# Shaping a minibinder for a Knr4/Smi1-like protein

The target is a Knr4/Smi1-like domain-containing protein from Luteolibacter pohnpeiensis, possibly a single domain of it. Its binding site combines an exposed strand edge with a neighboring helical surface rich in nonpolar side chains.

Target sequence: MIRLPEIEKLGEPQQQSFREAIEFVLATPLEYFTRWMASNDLFGDDVRLASVIEWGDGQVSIGITQPWYPGVPADLRDIEQYFIHEGWQLLHDPSGHTVFFNYAFGVMAIDAVSRNCYLADYGLQPFDVILREPDENLERFLRIYPA

Starting binder, 66 residues: HIYILFIFDLDIDEDIKTKKEIVMALLKMALSQLEKDDEEGDEEDEENEEIILKIAKKIIKIFLKN

The predicted pose of the binder on its target:
């Protein structure tokens, strides 16, 4: 069974062509693995590949582990301060959603909200933030210019 | 730490290209874990490396099955 994140609609410009270019798709396994490795690299997460199982009928399953992070949901100001201090750039989304971008990795962070970022004694830990590379249309909309 | 385990099924009817991409991503993740566990000698790290090597061997076996 593949756990699929919901694809969140990013802040929409009033442009018809941009809307038509956005495709709502379920995450593929490759996108999951990429997101998990990015979370490890960017947030000090500890998502691990723990098992691979080949069943008798040829079906393959994987086991993935992640720590249960302690603490309480962080408020949005703490989240913004964390991302800015960690080198992310805050982008303005006309629809009002907060989007961060990391130029070193070419990755945007979406859904960085209180339920996905816990604050504990040792700091703030994002653990279910959507990490993905923007496509060309979204780069233009958010004014992200690759180096 | 308490850890949460997630189980994902990957045996869907996909073309060979998609299966190849999944296998490559799994091996990349295993290698990344192995590189991380190359930090200072820790019994927990040694156990984790053994698990990762078993996983990598199994992935290769599945990929090279004849």
């Amino acid at each position: 069974m593949i756990r699929l994140p919901e694809i969140e609609k990013l802040g929409e410009p009033q442009q018809q062509s941009f809307r038509e270019a956005i495709e709502f798709v379920l995450a593929t396994p490759l996108e999951y693995f990429t997101r998990w490795m990015a979370s490890n690299d960017l947030f000090g997460d500890d998502v691990r590949l723990a098992s691979v199982i080949e069943w008798g009928d040829g079906q393959v399953s994987i086991g993935i582990t992640q720590p249960w992070y302690p603490g309480v949901p962080a408020d949005l100001r703490d989240i913004e301060q964390y991302f800015i201090h960690e080198g992310w750039q805050l982008l303005h989304d006309p629809s009002g959603h907060t989007v961060f971008f990391n130029y070193a990795f070419g990755v945007m962070a979406i859904d960085a909200v209180s339920r996905n970022c816990y604050l504990a004694d040792y700091g703030l830990q994002p653990f279910d933030v959507i990490l993905r590379e923007p496509d060309e249309n979204l780069e233009r909309f958010l004014r992200i210019y690759p180096a | 730490h308490i850890y949460i385990l997630f189980i994902f099924d990957l045996d869907i009817d996909e073309d060979i290209k998609t299966k190849k991409e999944i296998v490559m991503a799994l091996l990349k993740m295993a290698l990344s874990q192995l590189e991380k566990d190359d930090e200072e000698g820790d019994e927990e790290d040694e156990e984790n490396e053994e698990i990762i090597l078993k996983i990598a061997k199994k992935i290769i076996k599945i990929f090279l099955k004849n």

The binder pairs its strand with the target's through backbone hydrogen bonds, from target V60 to W68. Its first helix lies against target F33, W36 and M37, and its second runs along target L49 to E54. All structures and changes in binding here are computed rather than measured. Substitutions are always in the binder, and each design builds on the best design so far.

## The strand edge and its flanking helices

What would you expect I7F and I22L to do to binding strength?

Prediction: Probably nothing, so neither is kept. On the strand, binder F7 rests against target I53 and G63, where isoleucine only grazed the surface. In the first helix, binder L22 adds target F33, but binder A25 loses that residue, so gains and losses may cancel.

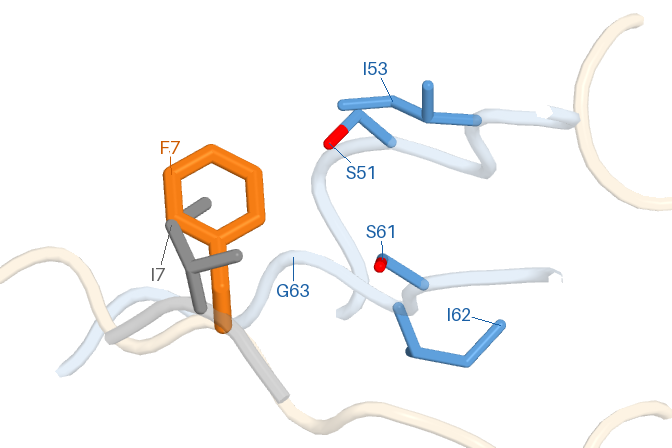
I7F, with the old side chain in gray, the new in orange, and target residues including I53 and G63 in blue. Each close-up shows one of several predicted models, with close polar atoms joined by dashes; only those that persist from model to model count as bonds in the text.

Do I12L and K58L make the binder less effective?

Prediction: No, more effective, and both are carried forward. Loop residue 12 of the binder had no steady contact and now reaches target V60. In the second helix, binder L58 also meets target V60, giving up lysine's hydrogen bond to the target V52 backbone. Covering a nonpolar valine with leucines plausibly helps, though neither substitution is tested alone.

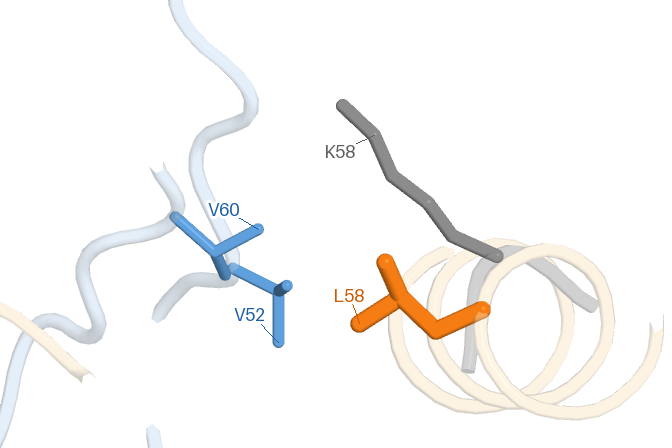
K58L beside target V52 and V60, with the old binder laid onto the new pose.

Do I2K and D9F tend to improve or spoil binding?

Prediction: They seem to do neither, and are left behind. Binder K2 keeps the backbone hydrogen bond to target W68, which needs no particular side chain. Binder F9 trades a hydrogen bond to target S61 for contact with target Q59 and S61, apparently an even exchange.

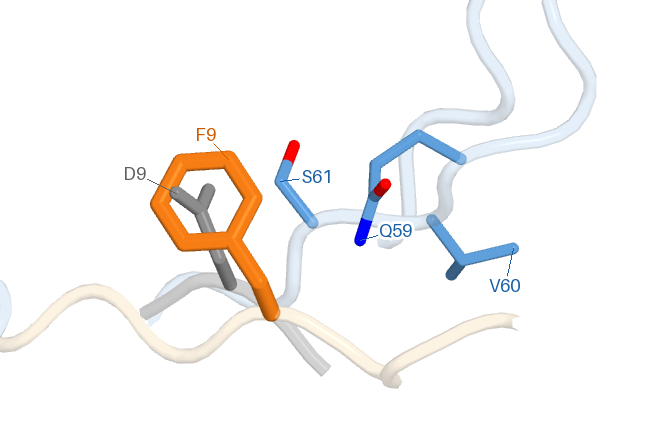
D9F beside target Q59, V60 and S61.

If we swap in F8S and M29W, does the binder hold on any differently?

Prediction: Yes, it loses hold badly, and both are dropped. Binder F8 lay against target W36, I62 and I64, while binder M29 sat among target W36, M37 and V47 to L49. The variant cannot be placed reliably, so its contacts are unknown. Serine may leave nonpolar surface uncovered, or tryptophan may be too bulky.

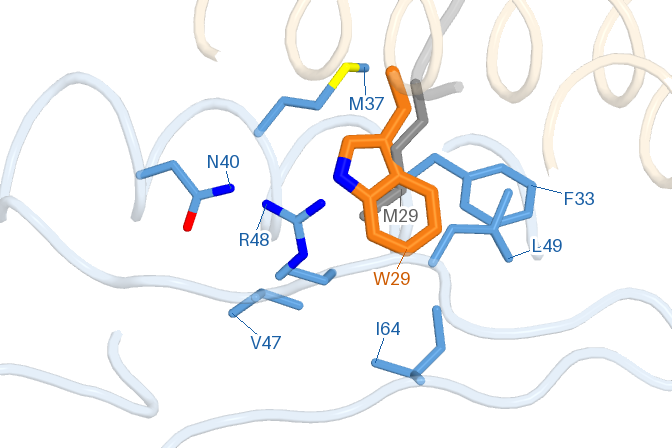
M29W laid onto the earlier design's pose, among target F33, M37, V47 and L49.

How would you expect A25L, L26M and I51V to affect binding?

Prediction: Probably very little, and the best design so far stands. In the first helix, binder L25 adds target L30, and binder M26 exchanges target I62 for V52. In the second, binder V51 keeps target L49 but loses A50 and S51. These nonpolar swaps seem merely to redistribute contact.

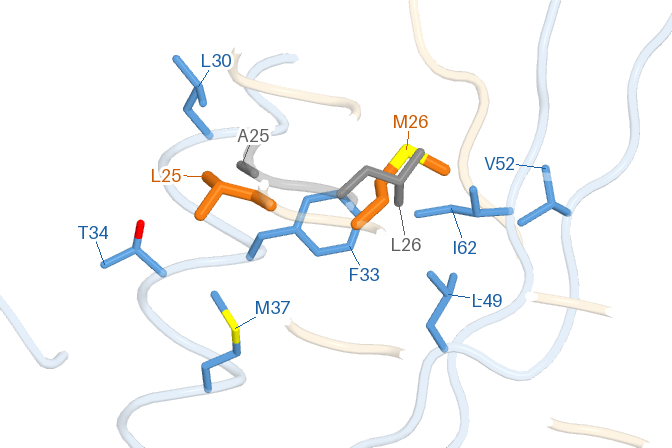
L26M and A25L near target L30, F33, L49 and V52.

## The helical face and the strand beside it

Do D11N and S32R render the binder less effective?

Prediction: No, more effective, and both join the best design so far. In the first helix, serine had no steady partner, whereas binder R32 lies along target M37 and forms a salt bridge with target D41. Arginine's long stem and positive tip suit that pair. Binder position 11 has no lasting contact before or after, though a contribution from it cannot be excluded.

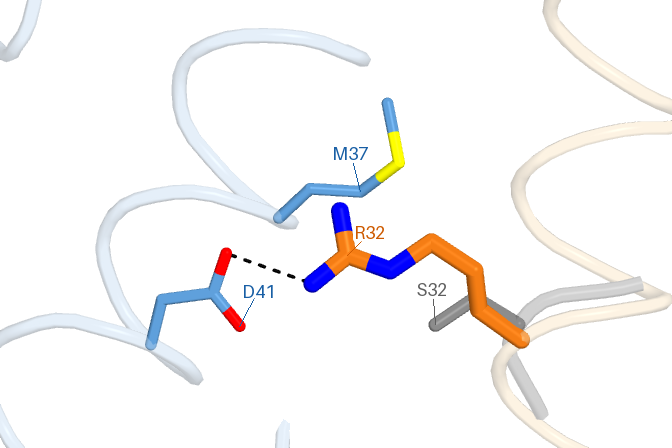
S32R with target M37 and D41.

Would I7A, L10I and D13L tend to improve binding or spoil it?

Prediction: They tend to spoil it severely, and none is kept. Binder A7 loses isoleucine's light contacts, binder I10 retains target V60 but loses its backbone hydrogen bond and target I62, and binder L13 remains unengaged. Contacts with target T65, P67 and W68 also vanish, suggesting that the whole strand sits less well.

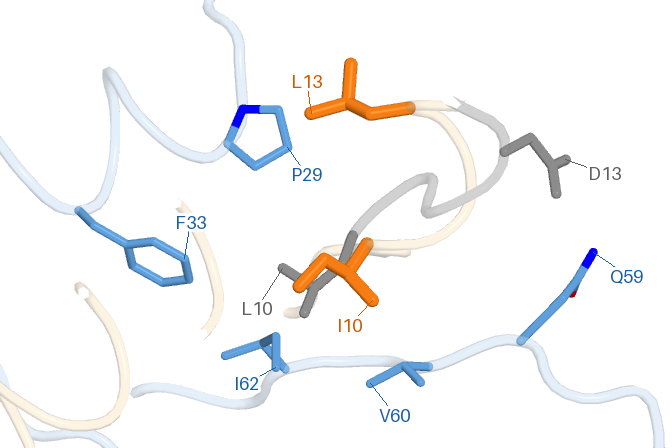
L10I and D13L with target Q59, V60 and I62.

With F8V and Q33A swapped in, does the binder's hold change?

Prediction: Yes, it loosens, so both are set aside. Binder V8 keeps its backbone bond and target W36, but trades target Y32 and I64 for P29 and F33. In the first helix, binder A33 loses glutamine's contact with target R48 and its hydrogen bond to the target L49 backbone. A methyl group cannot replace that bond, although either substitution could be responsible.

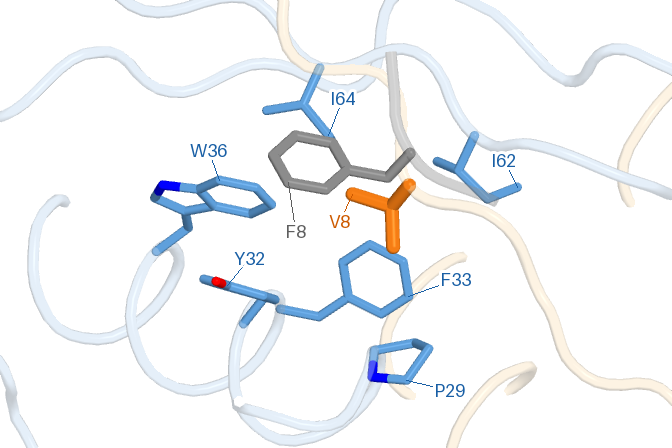
F8V among target P29, Y32, F33, W36 and I64.

What, if anything, should I2E, F8V and M29F do to binding?

Prediction: Probably strengthen it, and all three are carried forward. Binder M29 touched only target W36 and M37, while phenylalanine also reaches target F33, V47, R48 and L49. Binder E2 and V8 shed some side-chain contact but keep their backbone bonds. The flat ring plausibly fills the hollow between the target's helix and strand, though its effect is not isolated. F8V is evidently tolerable here, which casts some suspicion on Q33A in the previous design.

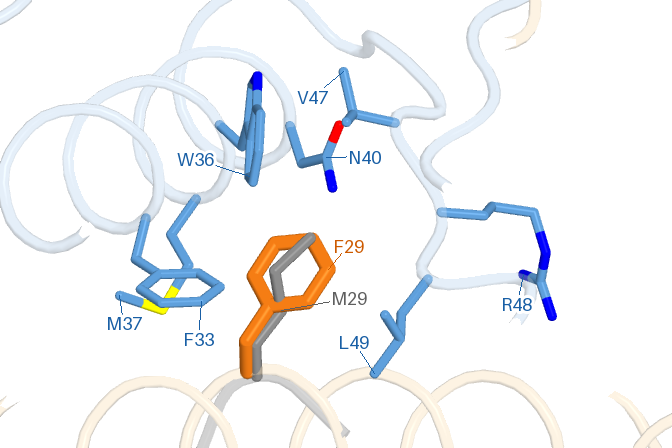
M29F among target F33, W36, M37, V47, R48 and L49.

Is the binder less effective with D9L and L26F?

Prediction: Yes, far less effective, and both are discarded. Binder L9 touches target Q59 but cannot make aspartate's hydrogen bond to target S61. Binder F26 keeps target F33 and L49 but loses I62. The second helix also loses contacts, including a salt bridge to target R48, so the larger ring may disturb how the helices sit.

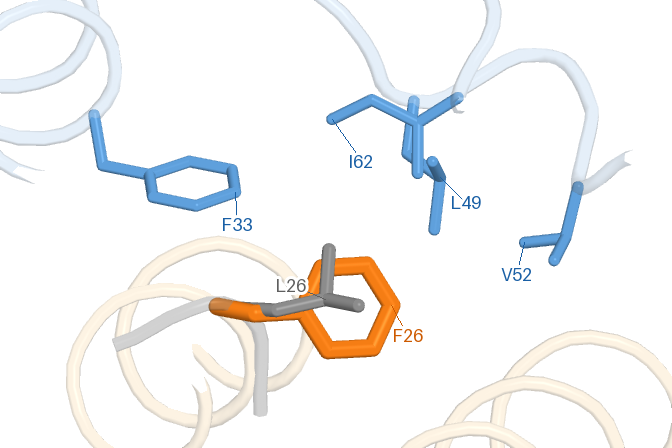
L26F near target F33, L49, V52 and I62.

Are D9P, F29M and L53K likely to improve or spoil binding?

Prediction: They are likely to spoil it, and are not retained. With methionine back, binder position 29 again reaches only target W36 and M37, supporting the case for the ring. Binder P9 also loses the hydrogen bond to target S61, and proline generally suits strands poorly. Binder position 53, in the second helix, has no steady contact either way.

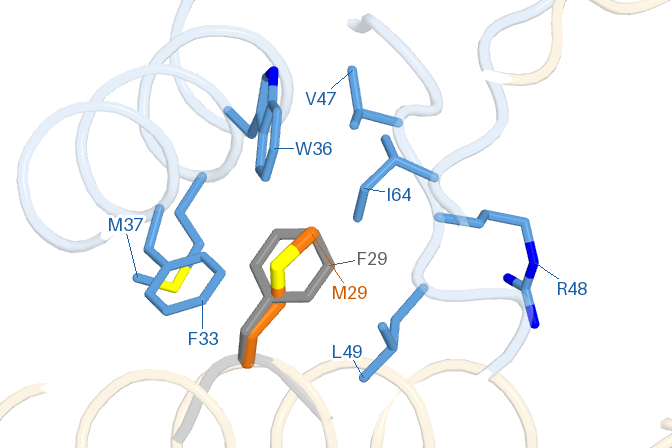
F29M among target F33, W36, M37 and L49.

## Backbone hydrogen bonds and their surroundings

If we introduce I4H, L10V and Q33A, does the binder grip differently?

Prediction: Yes, it loses much of its grip, and none is adopted. Binder H4 preserves isoleucine's contacts with target Q66 and W68. The shorter binder V10 keeps its backbone bond to target V60 but no longer nestles against it, and binder A33 again loses target R48 and L49. The losses at these two positions may add up.

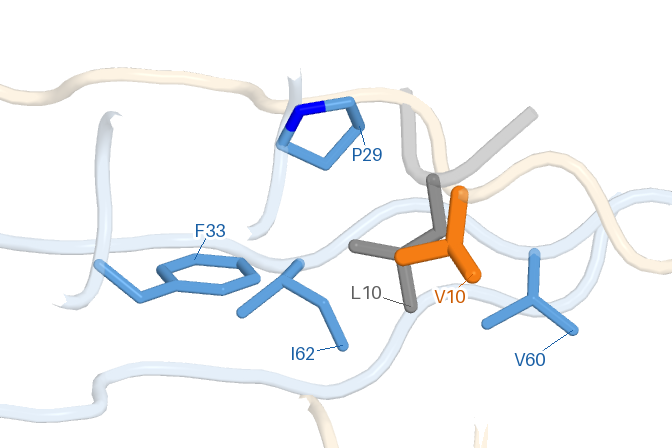
L10V near target P29, F33, V60 and I62.

What effect on binding would you expect from E2P and F6H?

Prediction: Probably a weakening, so neither stays. Both keep their backbone bonds, binder P2 gains contact with target W68, and binder H6 touches target W36 as well as I64. Binder Q33 loses some contact with target L49. The contacts explain little here, though histidine may be too polar for its nonpolar neighbors.

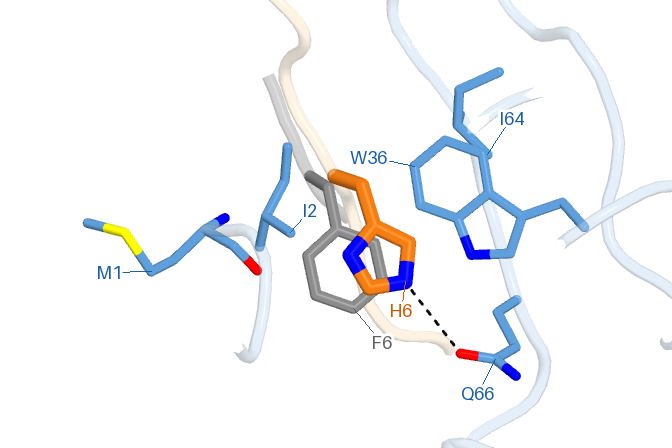
F6H beside target W36, I64 and Q66.

Do Q33D and K54V leave the binder less effective?

Prediction: Yes, much less effective, and both are dropped. Binder D33 still hydrogen-bonds to the target L49 backbone and touches target R48, but no longer lies snugly against that leucine. Binder V54 meets target V52 as lysine did. Such small changes hardly explain the large decline, although placing a charge in a partly buried spot could be costly.

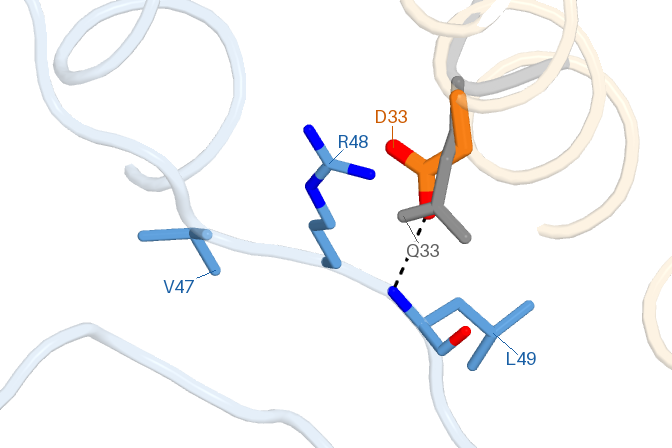
Q33D beside target V47, R48 and L49.

## The second helix and the ends of the strand

Do F6M, N48R and I51L tend to help or harm binding?

Prediction: They tend to harm it, and are not kept. Binder M6 preserves the contacts with target I64, and binder L51 exchanges target A50 for S51. Binder N48 only brushed target R48, and its replacement has no steady partner. Repulsion between the arginines or loss of the strand's aromatic ring might matter, but the contacts do not settle it.

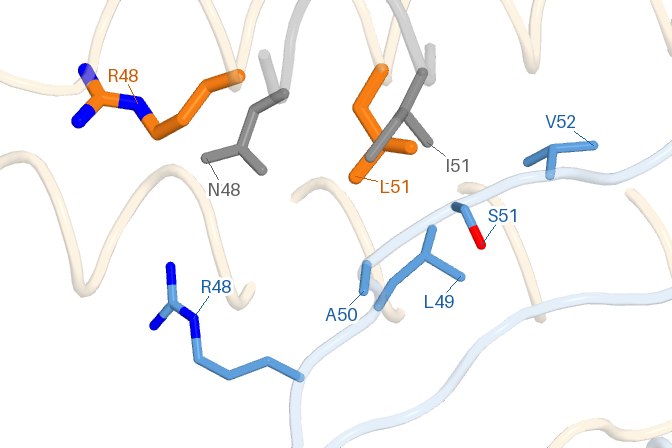
I51L and N48R along target R48 to V52.

If we swap in E44L, K54H and L58A, is the hold any different?

Prediction: Yes, it slackens, and the best design so far is unchanged. All three lie in the second helix. Uncharged binder L44 loses the salt bridge to target R48, while binder H54 still meets target V52. The small binder A58 touches target V52 instead of V60, and binder L12 loses that valine too. Both the missing charge pair and the uncovered valine may contribute.

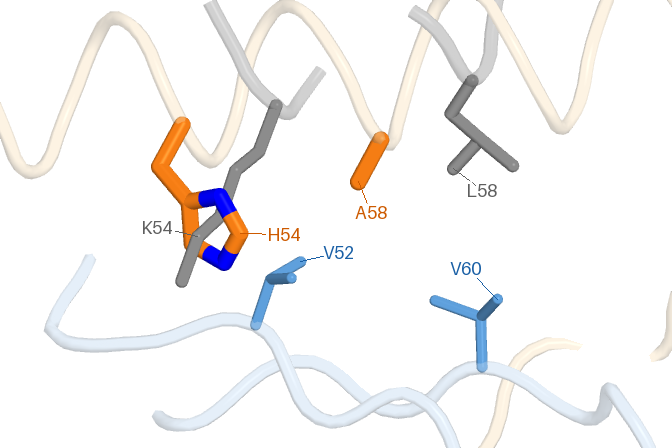
L58A and K54H with target V52 and V60.

What would you expect Y3W, D9R and L10K to do to binding?

Prediction: Probably weaken it greatly, so all are discarded. Previously, binder Y3 rested on target T65 and P67, binder D9 hydrogen-bonded to target S61, and binder L10 covered target V60 and I62. No trustworthy arrangement emerges for the variant. A charged lysine in leucine's nonpolar seat is one plausible cause.

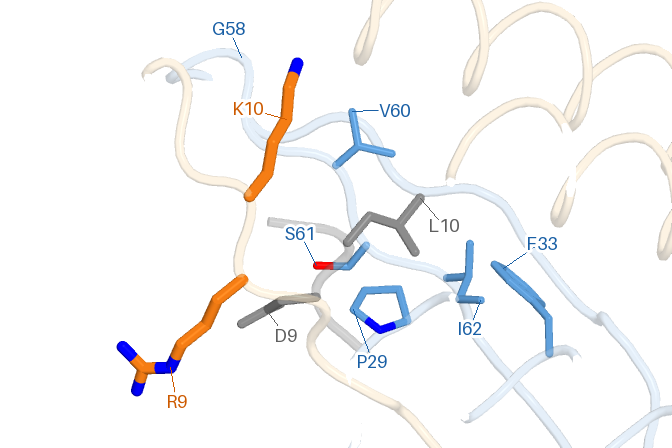
L10K and D9R laid onto the earlier design's pose, near target V60, S61 and I62.

Do I4P, I55M and K61R make the binder less effective?

Prediction: Yes, far less effective, and none is carried forward. Binder P4 keeps its contacts with target Q66 and W68, but nearby binder E2 loses its backbone bond to target W68. Binder M55 only skims target V52, where isoleucine sat firmly. Binder R61 preserves the salt bridge to target E54 and adds a hydrogen bond to the target G58 backbone. A strained strand end or looser helix packing may outweigh that gain.

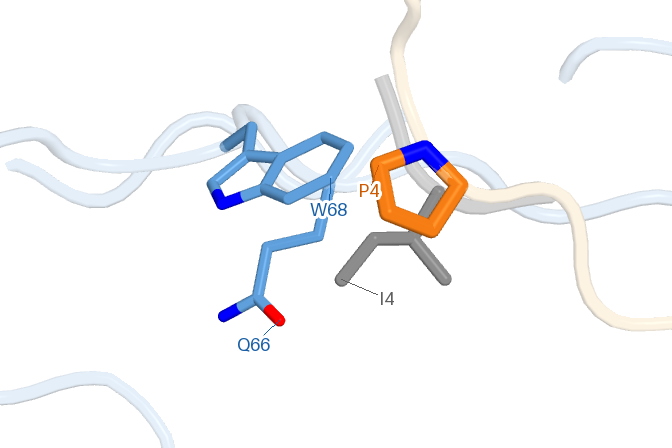
I4P beside target Q66 and W68.

## The whole interface

The best design overall carries I2E, F8V, D11N, I12L, M29F, S32R and K58L. It is predicted to bind far better than the starting binder, and its interface is modelled with confidence.

Final sequence: HEYILFIVDLNLDEDIKTKKEIVMALLKFALRQLEKDDEEGDEEDEENEEIILKIAKLIIKIFLKN

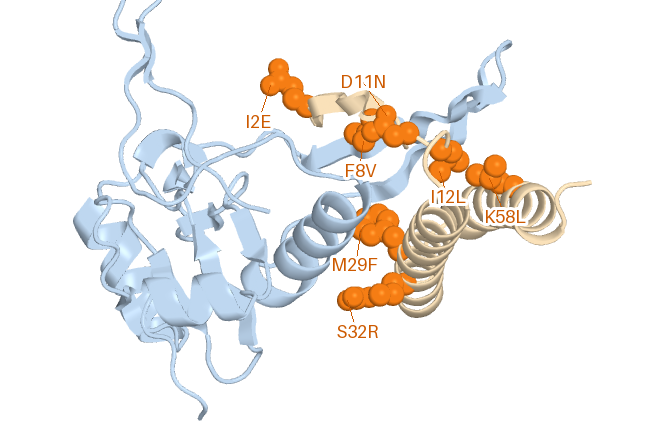
The final complex, with the target in pale blue, the binder in pale orange, and side chains that differ from the start as orange spheres.

## What this target wants from a binder

The predictions favor a strand paired with the target through the backbones of binder positions 2, 4, 6, 8 and 10. Because substitutions come in groups, side-chain preferences are inferences. Along this stretch they point to phenylalanine at binder position 6, a nonpolar residue at 8 and leucine at 10. Binder leucines at 12 and 58 help cover target V60.

In the binder's first helix, the predictions favor leucine or methionine at 26, phenylalanine at 29 for the nonpolar hollow, arginine at 32 facing target D41, and glutamine at 33 against the target L49 backbone. In the second, they favor keeping binder E44 opposite target R48 and binder I55 on target V52.

Binder changes to avoid, given the weaker predictions that accompany them, are proline within the strand, polar side chains at 6 or 8, replacements for L10 or Q33, and excess bulk such as phenylalanine at 26 or tryptophan at 29.